Edits to a minibinder against cyclic pyranopterin monophosphate synthase

The target is cyclic pyranopterin monophosphate synthase.

Target sequence: MKRFHHLDSSGKARMVDTSGKKATSRRAVAEAVVRVGPEISRLLREKCAVEKGNVLETARIAGILGAKRTPDIIPLCHSLPLDHVDVQCKLEGRDVRIKGTAKTSAKTGVEMEALVAVSVAALTVYDMCKSAGKEIEILSVRLLEKSGGKSGTWKRE

Starting binder sequence: GEEEALAFYREGMELTREVTKDFSPEQKKEVAKNVVKVLKALLGKEPSPELMARLPAITEEVMNQ

Predicted structure:
Amino acid sequence: MKRFHHLDSSGKARMVDTSGKKATSRRAVAEAVVRVGPEISRLLREKCAVEKGNVLETARIAGILGAKRTPDIIPLCHSLPLDHVDVQCKLEGRDVRIKGTAKTSAKTGVEMEALVAVSVAALTVYDMCKSAGKEIEILSVRLLEKSGGKSGTWKRE
Amino acid sequence: GEEEALAFYREGMELTREVTKDFSPEQKKEVAKNVVKVLKALLGKEPSPELMARLPAITEEVMNQ
Repeated sequence: MKRFHHLDSSGKARMVDTSGKKATSRRAVAEAVVRVGPEISRLLREKCAVEKGNVLETARIAGILGAKRTPDIIPLCHSLPLDHVDVQCKLEGRDVRIKGTAKTSAKTGVEMEALVAVSVAALTVYDMCKSAGKEIEILSVRLLEKSGGKSGTWKRE
Repeated sequence: GEEEALAFYREGMELTREVTKDFSPEQKKEVAKNVVKVLKALLGKEPSPELMARLPAITEEVMNQ
């Protein structure tokens, strides 16, 4: 029977106890998709003006920094020293597609770090582009893959 | 604390230098300004005047390496 790990037997919030677990190699991949629309996508392709040309690199940096602040953002997450965090932002049509990868050696998985990375990057794209268009939408934030730990590898179909 | 935030800022500026190596100085300055905005959002509170006063020196040190 599966249980919510961040709740004790009385239903109160708690951090998961990992003191008896062995550290293993952990990896997670997440994705976000931001619909920016035709006008913003045209501006990004033209690599126009200093004010706009830096959107994708700023979002990449923000996502990496955000992943490292995951315990400050997501209640009850353990603090993890991350061995590797990468964020890639690509303009594909009228969408900015964001891929985040997190890796460490730890007693818990890094799926939250990957999800936070792409979420912060997506919000950064939104914030930097909002003056140029009204209908920006974060279409999805989802985990694509995680590996390591007792359960092995999971991938989204 | 504030020392953790300063270390975090230094790391952000090192990433800025790495990913913007081919940018003009003006473009690098614009990205750095946006990183400060991101830092404020991630701190979840207004940085102290003391923290804010230390950021320009860290930025210059890192970006001129």

All structures and outcomes described here are computed predictions, not experimental measurements.

Design 1 changes the starting binder by E to L at position 2 and V to I at position 38. E2 has no steady target contact, while V38, in helix 2, rests on target A62. With these edits, predicted binding improves, and this design becomes the parent, the best so far and the basis for further edits. L2 stays free and I38 keeps A62. Binder T16 gains target I61, and the backbone of binder L42 hydrogen-bonds to target R69, although contacts with target T58, R60 and D127 lapse. The larger isoleucine may shift how the helices sit, but neither edit is tested alone.

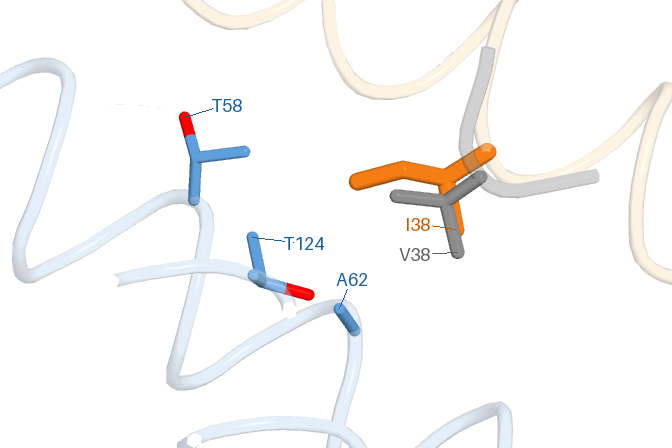
V to I at position 38, with the old side chain in gray, the new one in orange, and target T58, A62 and T124 in blue. Only one of the repeated predictions is pictured each time, with dashes for its possible hydrogen bonds; the discussion ignores those that don't recur across predictions.

Design 2 makes three loop edits: D to N at position 22, F to M at position 23 and E to D at position 46. Of the old residues, only F23 touches the target, at G53 and E57. The predicted verdict is improved binding, and this becomes the parent. M23 keeps only E57, and N22 and D46 form no steady contacts, so the contacts do not explain the gain.

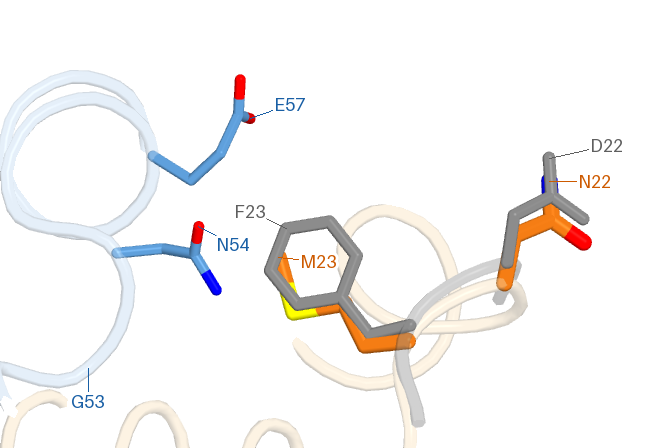
F to M at position 23 and D to N at position 22, with target G53, N54 and E57.

Design 3 changes F to A at position 8, where the ring projects from helix 1 onto target L65 and R69. On this prediction, the edit would make binding much weaker. A8 no longer reaches the target, and binder E11, I38 and L39 also lose packing. The ring probably helps seat both helices.

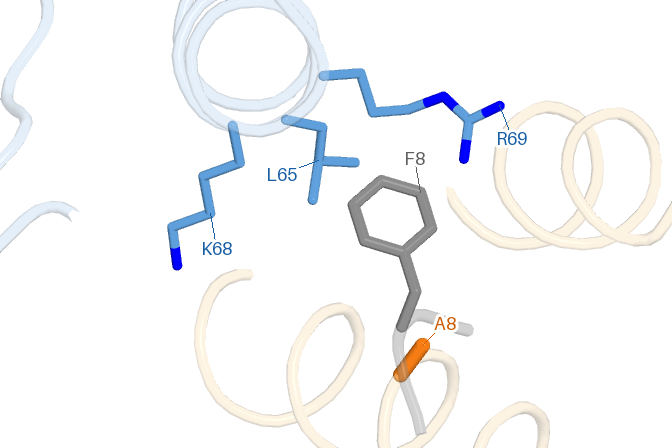
F to A at position 8, with target L65, K68 and R69.

Design 4 changes V to W at position 35, a helix 2 residue lying against target I61. The binder bearing W35 is predicted to fall far short of the parent. It cannot be placed reliably on the target, suggesting that the indole is too large for the space valine fills.

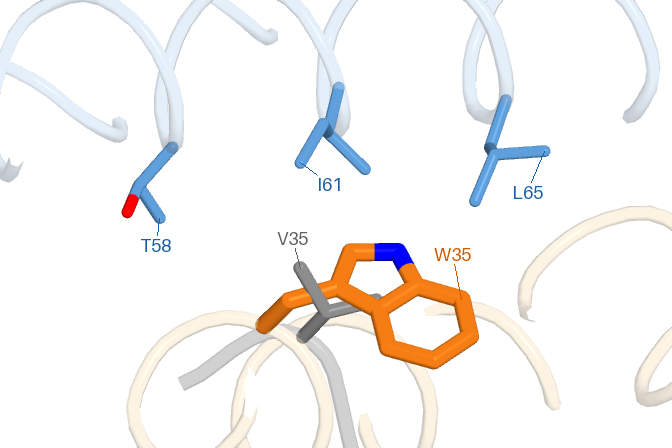
V to W at position 35, with target T58, I61 and L65.

Design 5 combines E to M at position 11, L to Y at position 15 and L to F at position 43. E11 forms a salt bridge with target K68, L15 covers target I61, I64 and L65, and L43 grazes target R69. With these edits, predicted binding weakens sharply, and no dependable bound arrangement emerges. Losing the charge pair and crowding the hydrophobic patch could both contribute.

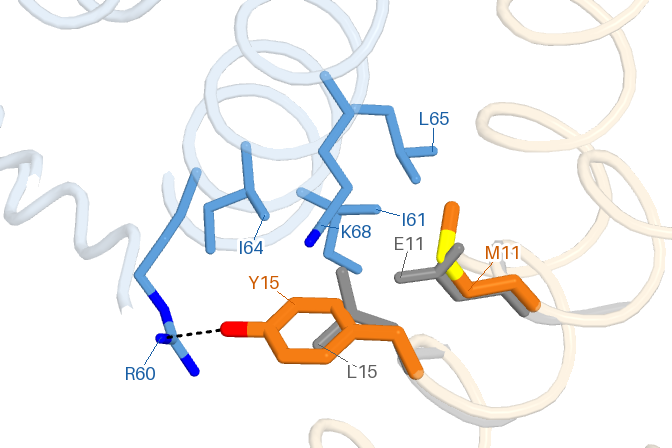
L to Y at position 15 and E to M at position 11, with target I61, I64, L65 and K68.

Design 6 restores three starting residues: N to D at position 22, M to F at position 23 and I to V at position 38. N22 is free, M23 touches target E57, and I38 touches target A62. The computed verdict is roughly steady binding, and the parent is kept. F23 and V38 hold the same partners, and binder N34 gains target T58. Either set of residues seems acceptable, which cautions against crediting M23 or I38 for the earlier gains.

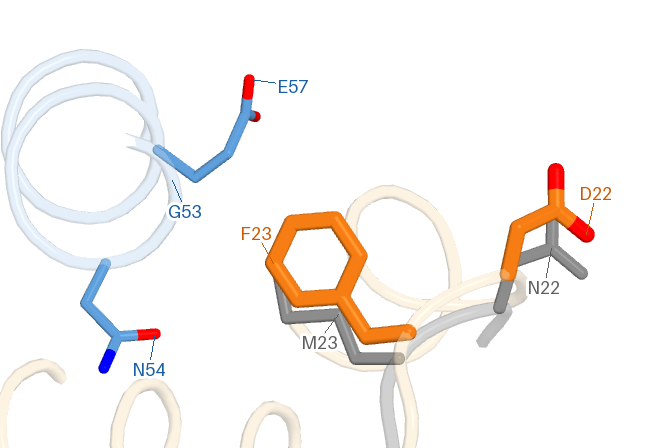
M to F at position 23 and N to D at position 22, with target G53, N54 and E57.

Design 7 changes F to M at position 8, replacing the ring on target L65 and R69. The edit would make predicted binding much weaker. M8 only brushes R69, and binder E11 and L42 lose packing against target K68 and L65, respectively. Hydrophobicity alone appears insufficient here, as a flexible chain lacks the broad, rigid face of phenylalanine.

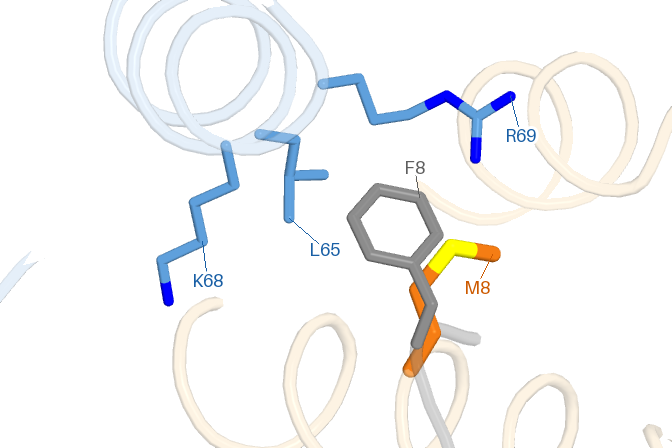
F to M at position 8, with target L65, K68 and R69.

Design 8 pairs L to F at position 15 with N to S at position 34. L15 spans target I61, I64 and L65, whereas N34 skims target T58 and M128. This binder is computed to underperform the parent by a wide margin. F15 loses L65, S34 remains marginal, and binder E11 loses packing against target K68, although binder K37 gains a salt bridge to target D127. A poorly fitting ring is a plausible cause, but the edits are not separated.

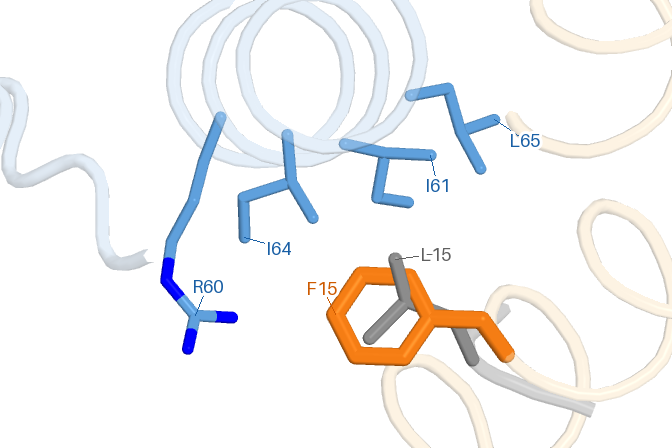
L to F at position 15, with target R60, I61, I64 and L65.

Design 9 combines N to L at position 34 with L to A at position 42. N34 lightly touches target T58 and M128, while L42 lies against target L65 and R69 and hydrogen-bonds to R69 through its backbone. With this pair, modelled binding weakens greatly, and the binder's placement becomes uncertain. Shortening L42 probably removes useful hydrophobic surface, though L34 may share responsibility.

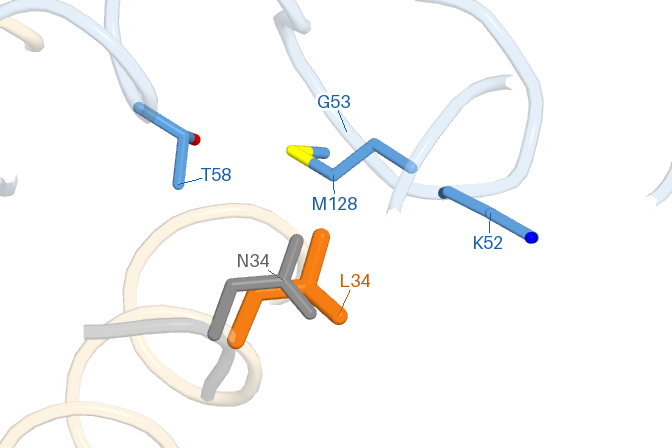
N to L at position 34, with target K52, G53, T58 and M128.

Design 10 changes P to L at position 47, a loop residue without steady target contact. The predicted verdict is improved binding, and this becomes the parent. L47 also stays off the target, but its neighbor D46 now forms a salt bridge with target R69. Removing the backbone restraint of proline may let the loop bring that carboxylate to the arginine.

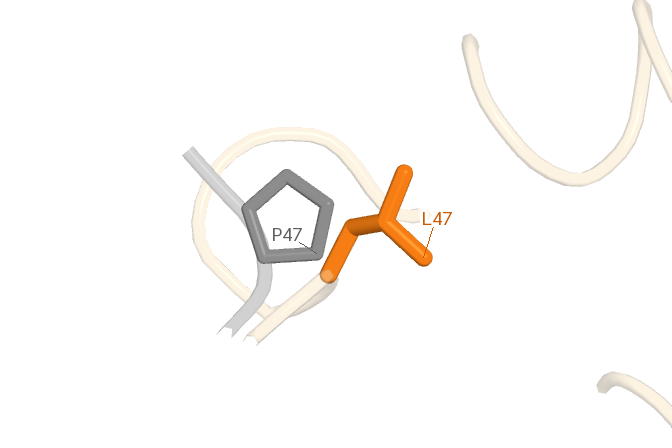
P to L at position 47, with the old binder laid onto the new pose and no target residue near enough to draw.

Design 11 combines L to Y at position 15, Q to E at position 27 and I to Q at position 38. L15 contacts target I61, I64 and L65, Q27 meets target V50, and I38 meets target A62. On this prediction, the edits would make binding far weaker. Y15 loses I61, E27 keeps V50, and Q38 keeps A62 while adding target T124. Each edit puts a more polar group against a nonpolar side chain, so any could carry a desolvation cost.

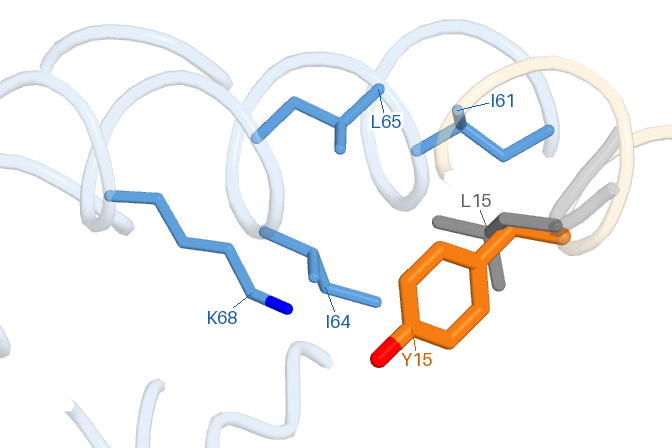
L to Y at position 15, with target I61, I64, L65 and K68.

Design 12 combines Q to Y at position 27, I to Y at position 38 and D to I at position 46. The old residues engage target V50, A62 and R69, respectively. The resulting binder is expected to perform far below the parent. Y27 adds target A49, and Y38 adds target L65 and a hydrogen bond to the A62 backbone. However, I46 loses the salt bridge, and binder L42 loses its hold on target L65, G66 and R69. The new contacts apparently cannot replace those around the end of helix 2.

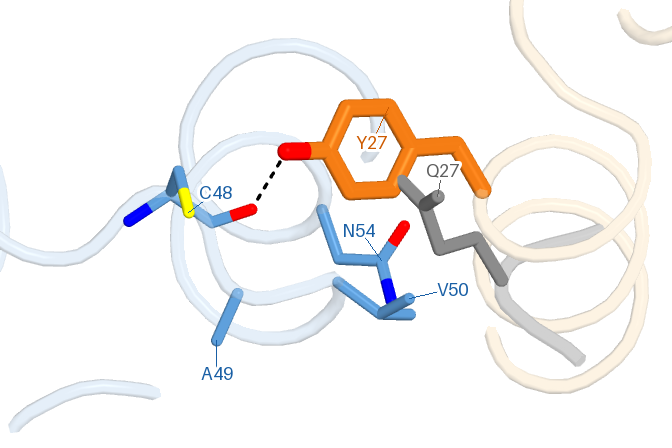
Q to Y at position 27, with target C48, A49, V50 and N54.

Design 13 changes only L to Y at position 15, over target I61, I64 and L65. With this edit, predicted binding weakens greatly. Y15 keeps I64 and L65 but trades I61 for target K68. Both aromatic replacements thus miss part of the patch that leucine covers, suggesting that its branched shape matters more than added size.

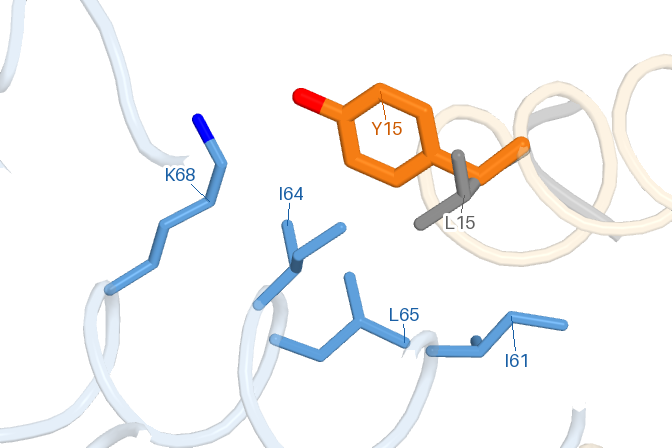
L to Y at position 15, with target I61, I64, L65 and K68.

Design 14 combines F to D at position 8, T to V at position 16 and D to I at position 46. F8 rests on target L65 and R69, T16 touches target I61, and D46 pairs with R69. The computed verdict is much worse binding, with no trustworthy model of the complex. Loss of the ring is a likely contributor, given designs 3 and 7, and the effect of V16 remains unknown.

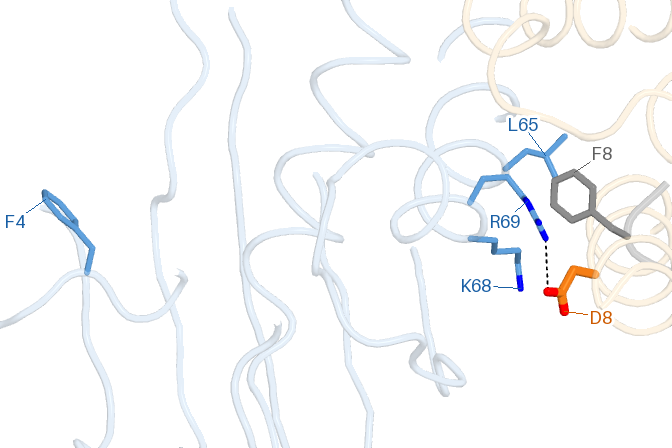
F to D at position 8, with target F4, L65, K68 and R69.

Design 15 changes L to F at position 42, which sits against target L65 and G66 and makes a backbone hydrogen bond to target R69. On this prediction, the edit would make binding weaker. F42 retains these interactions and adds packing against R69, so the contacts do not account for the decline. The ring may fit less comfortably over the glycine than leucine does.

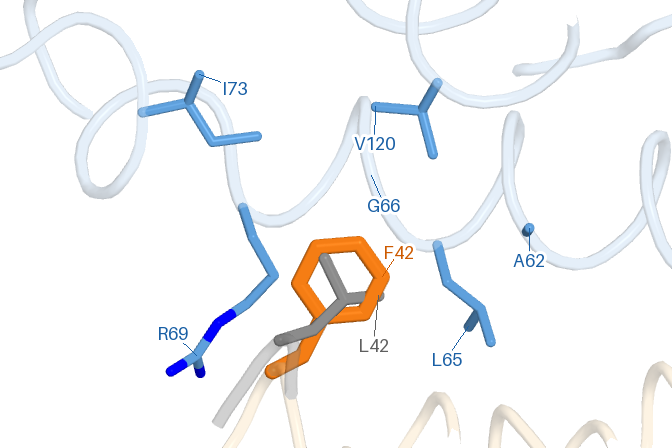
L to F at position 42, with target A62, L65, G66 and R69.

Design 16 pairs E to K at position 11 with L to E at position 42. E11 forms the salt bridge to target K68, and the L42 side chain covers target L65 and G66. The binder bearing both edits is predicted to trail the parent badly, and its position on the target is unresolved. K11 may repel K68, while E42 would put a charge on a nonpolar surface.

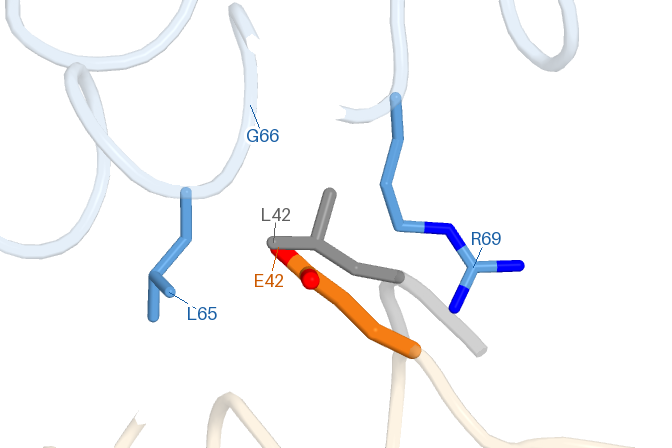
L to E at position 42, with target L65, G66 and R69.

Design 17 changes V to Y at position 31, where helix 2 meets target N54. With Y31, computed binding weakens sharply, and no reliable binding mode is found. As at position 35, a large ring probably cannot fit where valine allows the helix to approach closely.

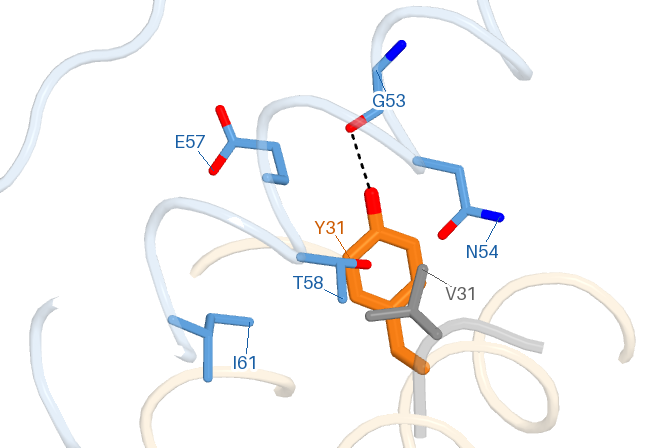
V to Y at position 31, with target N54, E57, T58 and I61.

Design 18 combines E to M at position 11, L to Y at position 15 and V to S at position 31. E11 pairs with target K68, L15 covers target I61, I64 and L65, and V31 touches target N54. The predicted verdict is much worse binding, with a placement too uncertain to assign contacts. Because Y15 alone causes a large predicted loss, this says little about M11 or S31.

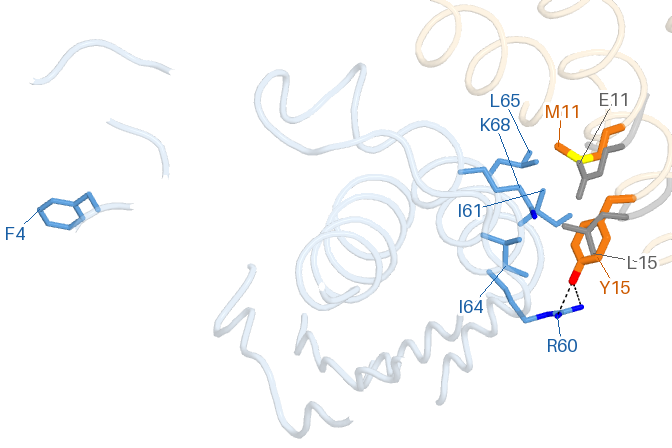
L to Y at position 15 and E to M at position 11, with target I61, I64, L65 and K68.

Design 19 pairs M to F at position 23 with D to M at position 46. M23 lies against target E57, and D46 forms the salt bridge to target R69. These edits would make predicted binding weaker. F23 touches target G53 and E57, while M46 only grazes R69, against which binder L42 now packs. The lost salt bridge is the likelier cause, since F23 is tolerated alongside other edits in design 6.

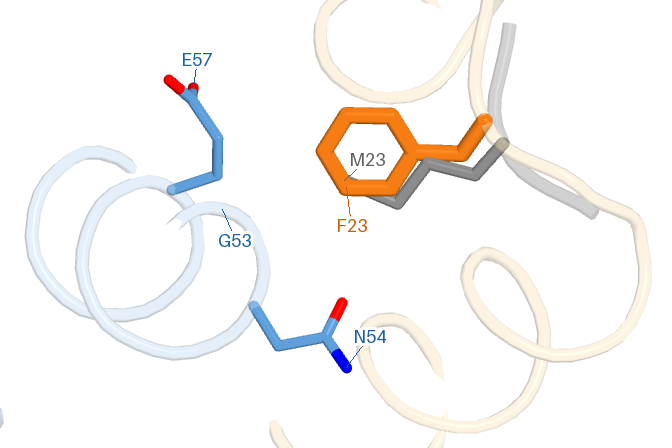
M to F at position 23, with target G53, N54 and E57.

The best overall is design 10, which has a confidently modelled interface and is predicted to bind far better than the starting binder. It carries forward L2 and I38 from design 1 and N22, M23 and D46 from design 2, and adds L47.

Final binder sequence: GLEEALAFYREGMELTREVTKNMSPEQKKEVAKNVVKILKALLGKDLSPELMARLPAITEEVMNQ

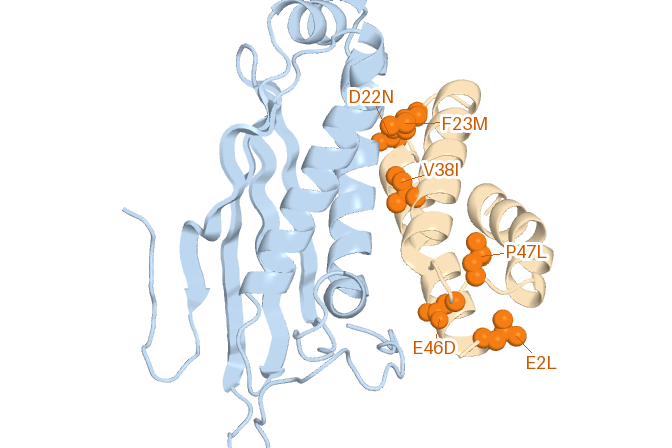
The final complex, with the target in pale blue, the binder in pale orange, and side chains that differ from the start as orange spheres.

The predictions favor a binder that fits closely over the nonpolar helical surface formed by target I61, A62, I64, L65 and G66. On binder helix 1, they favor the phenylalanine ring at position 8 and leucine at position 15, with T16 and V19 also covering target I61. On helix 2, they favor compact aliphatic side chains: valine at positions 31 and 35, isoleucine or valine at 38, and leucine at 42, with L39 adding contact to target L65.

Beside this core, the preferred models pair binder E11 with target K68 and binder D46 with target R69, which also hydrogen-bonds to the binder backbone at positions 42 and 43. Acidic side chains therefore appear suitable at 11 and 46, although neither is edited alone, and leucine is favored over proline at 47. The predictions argue against giving up the ring at position 8 and against aromatic replacements at 15, 31, 35 or 42. On the less direct evidence of combined edits, they also disfavor polar side chains at 38 or 42 and the loss of either salt bridge.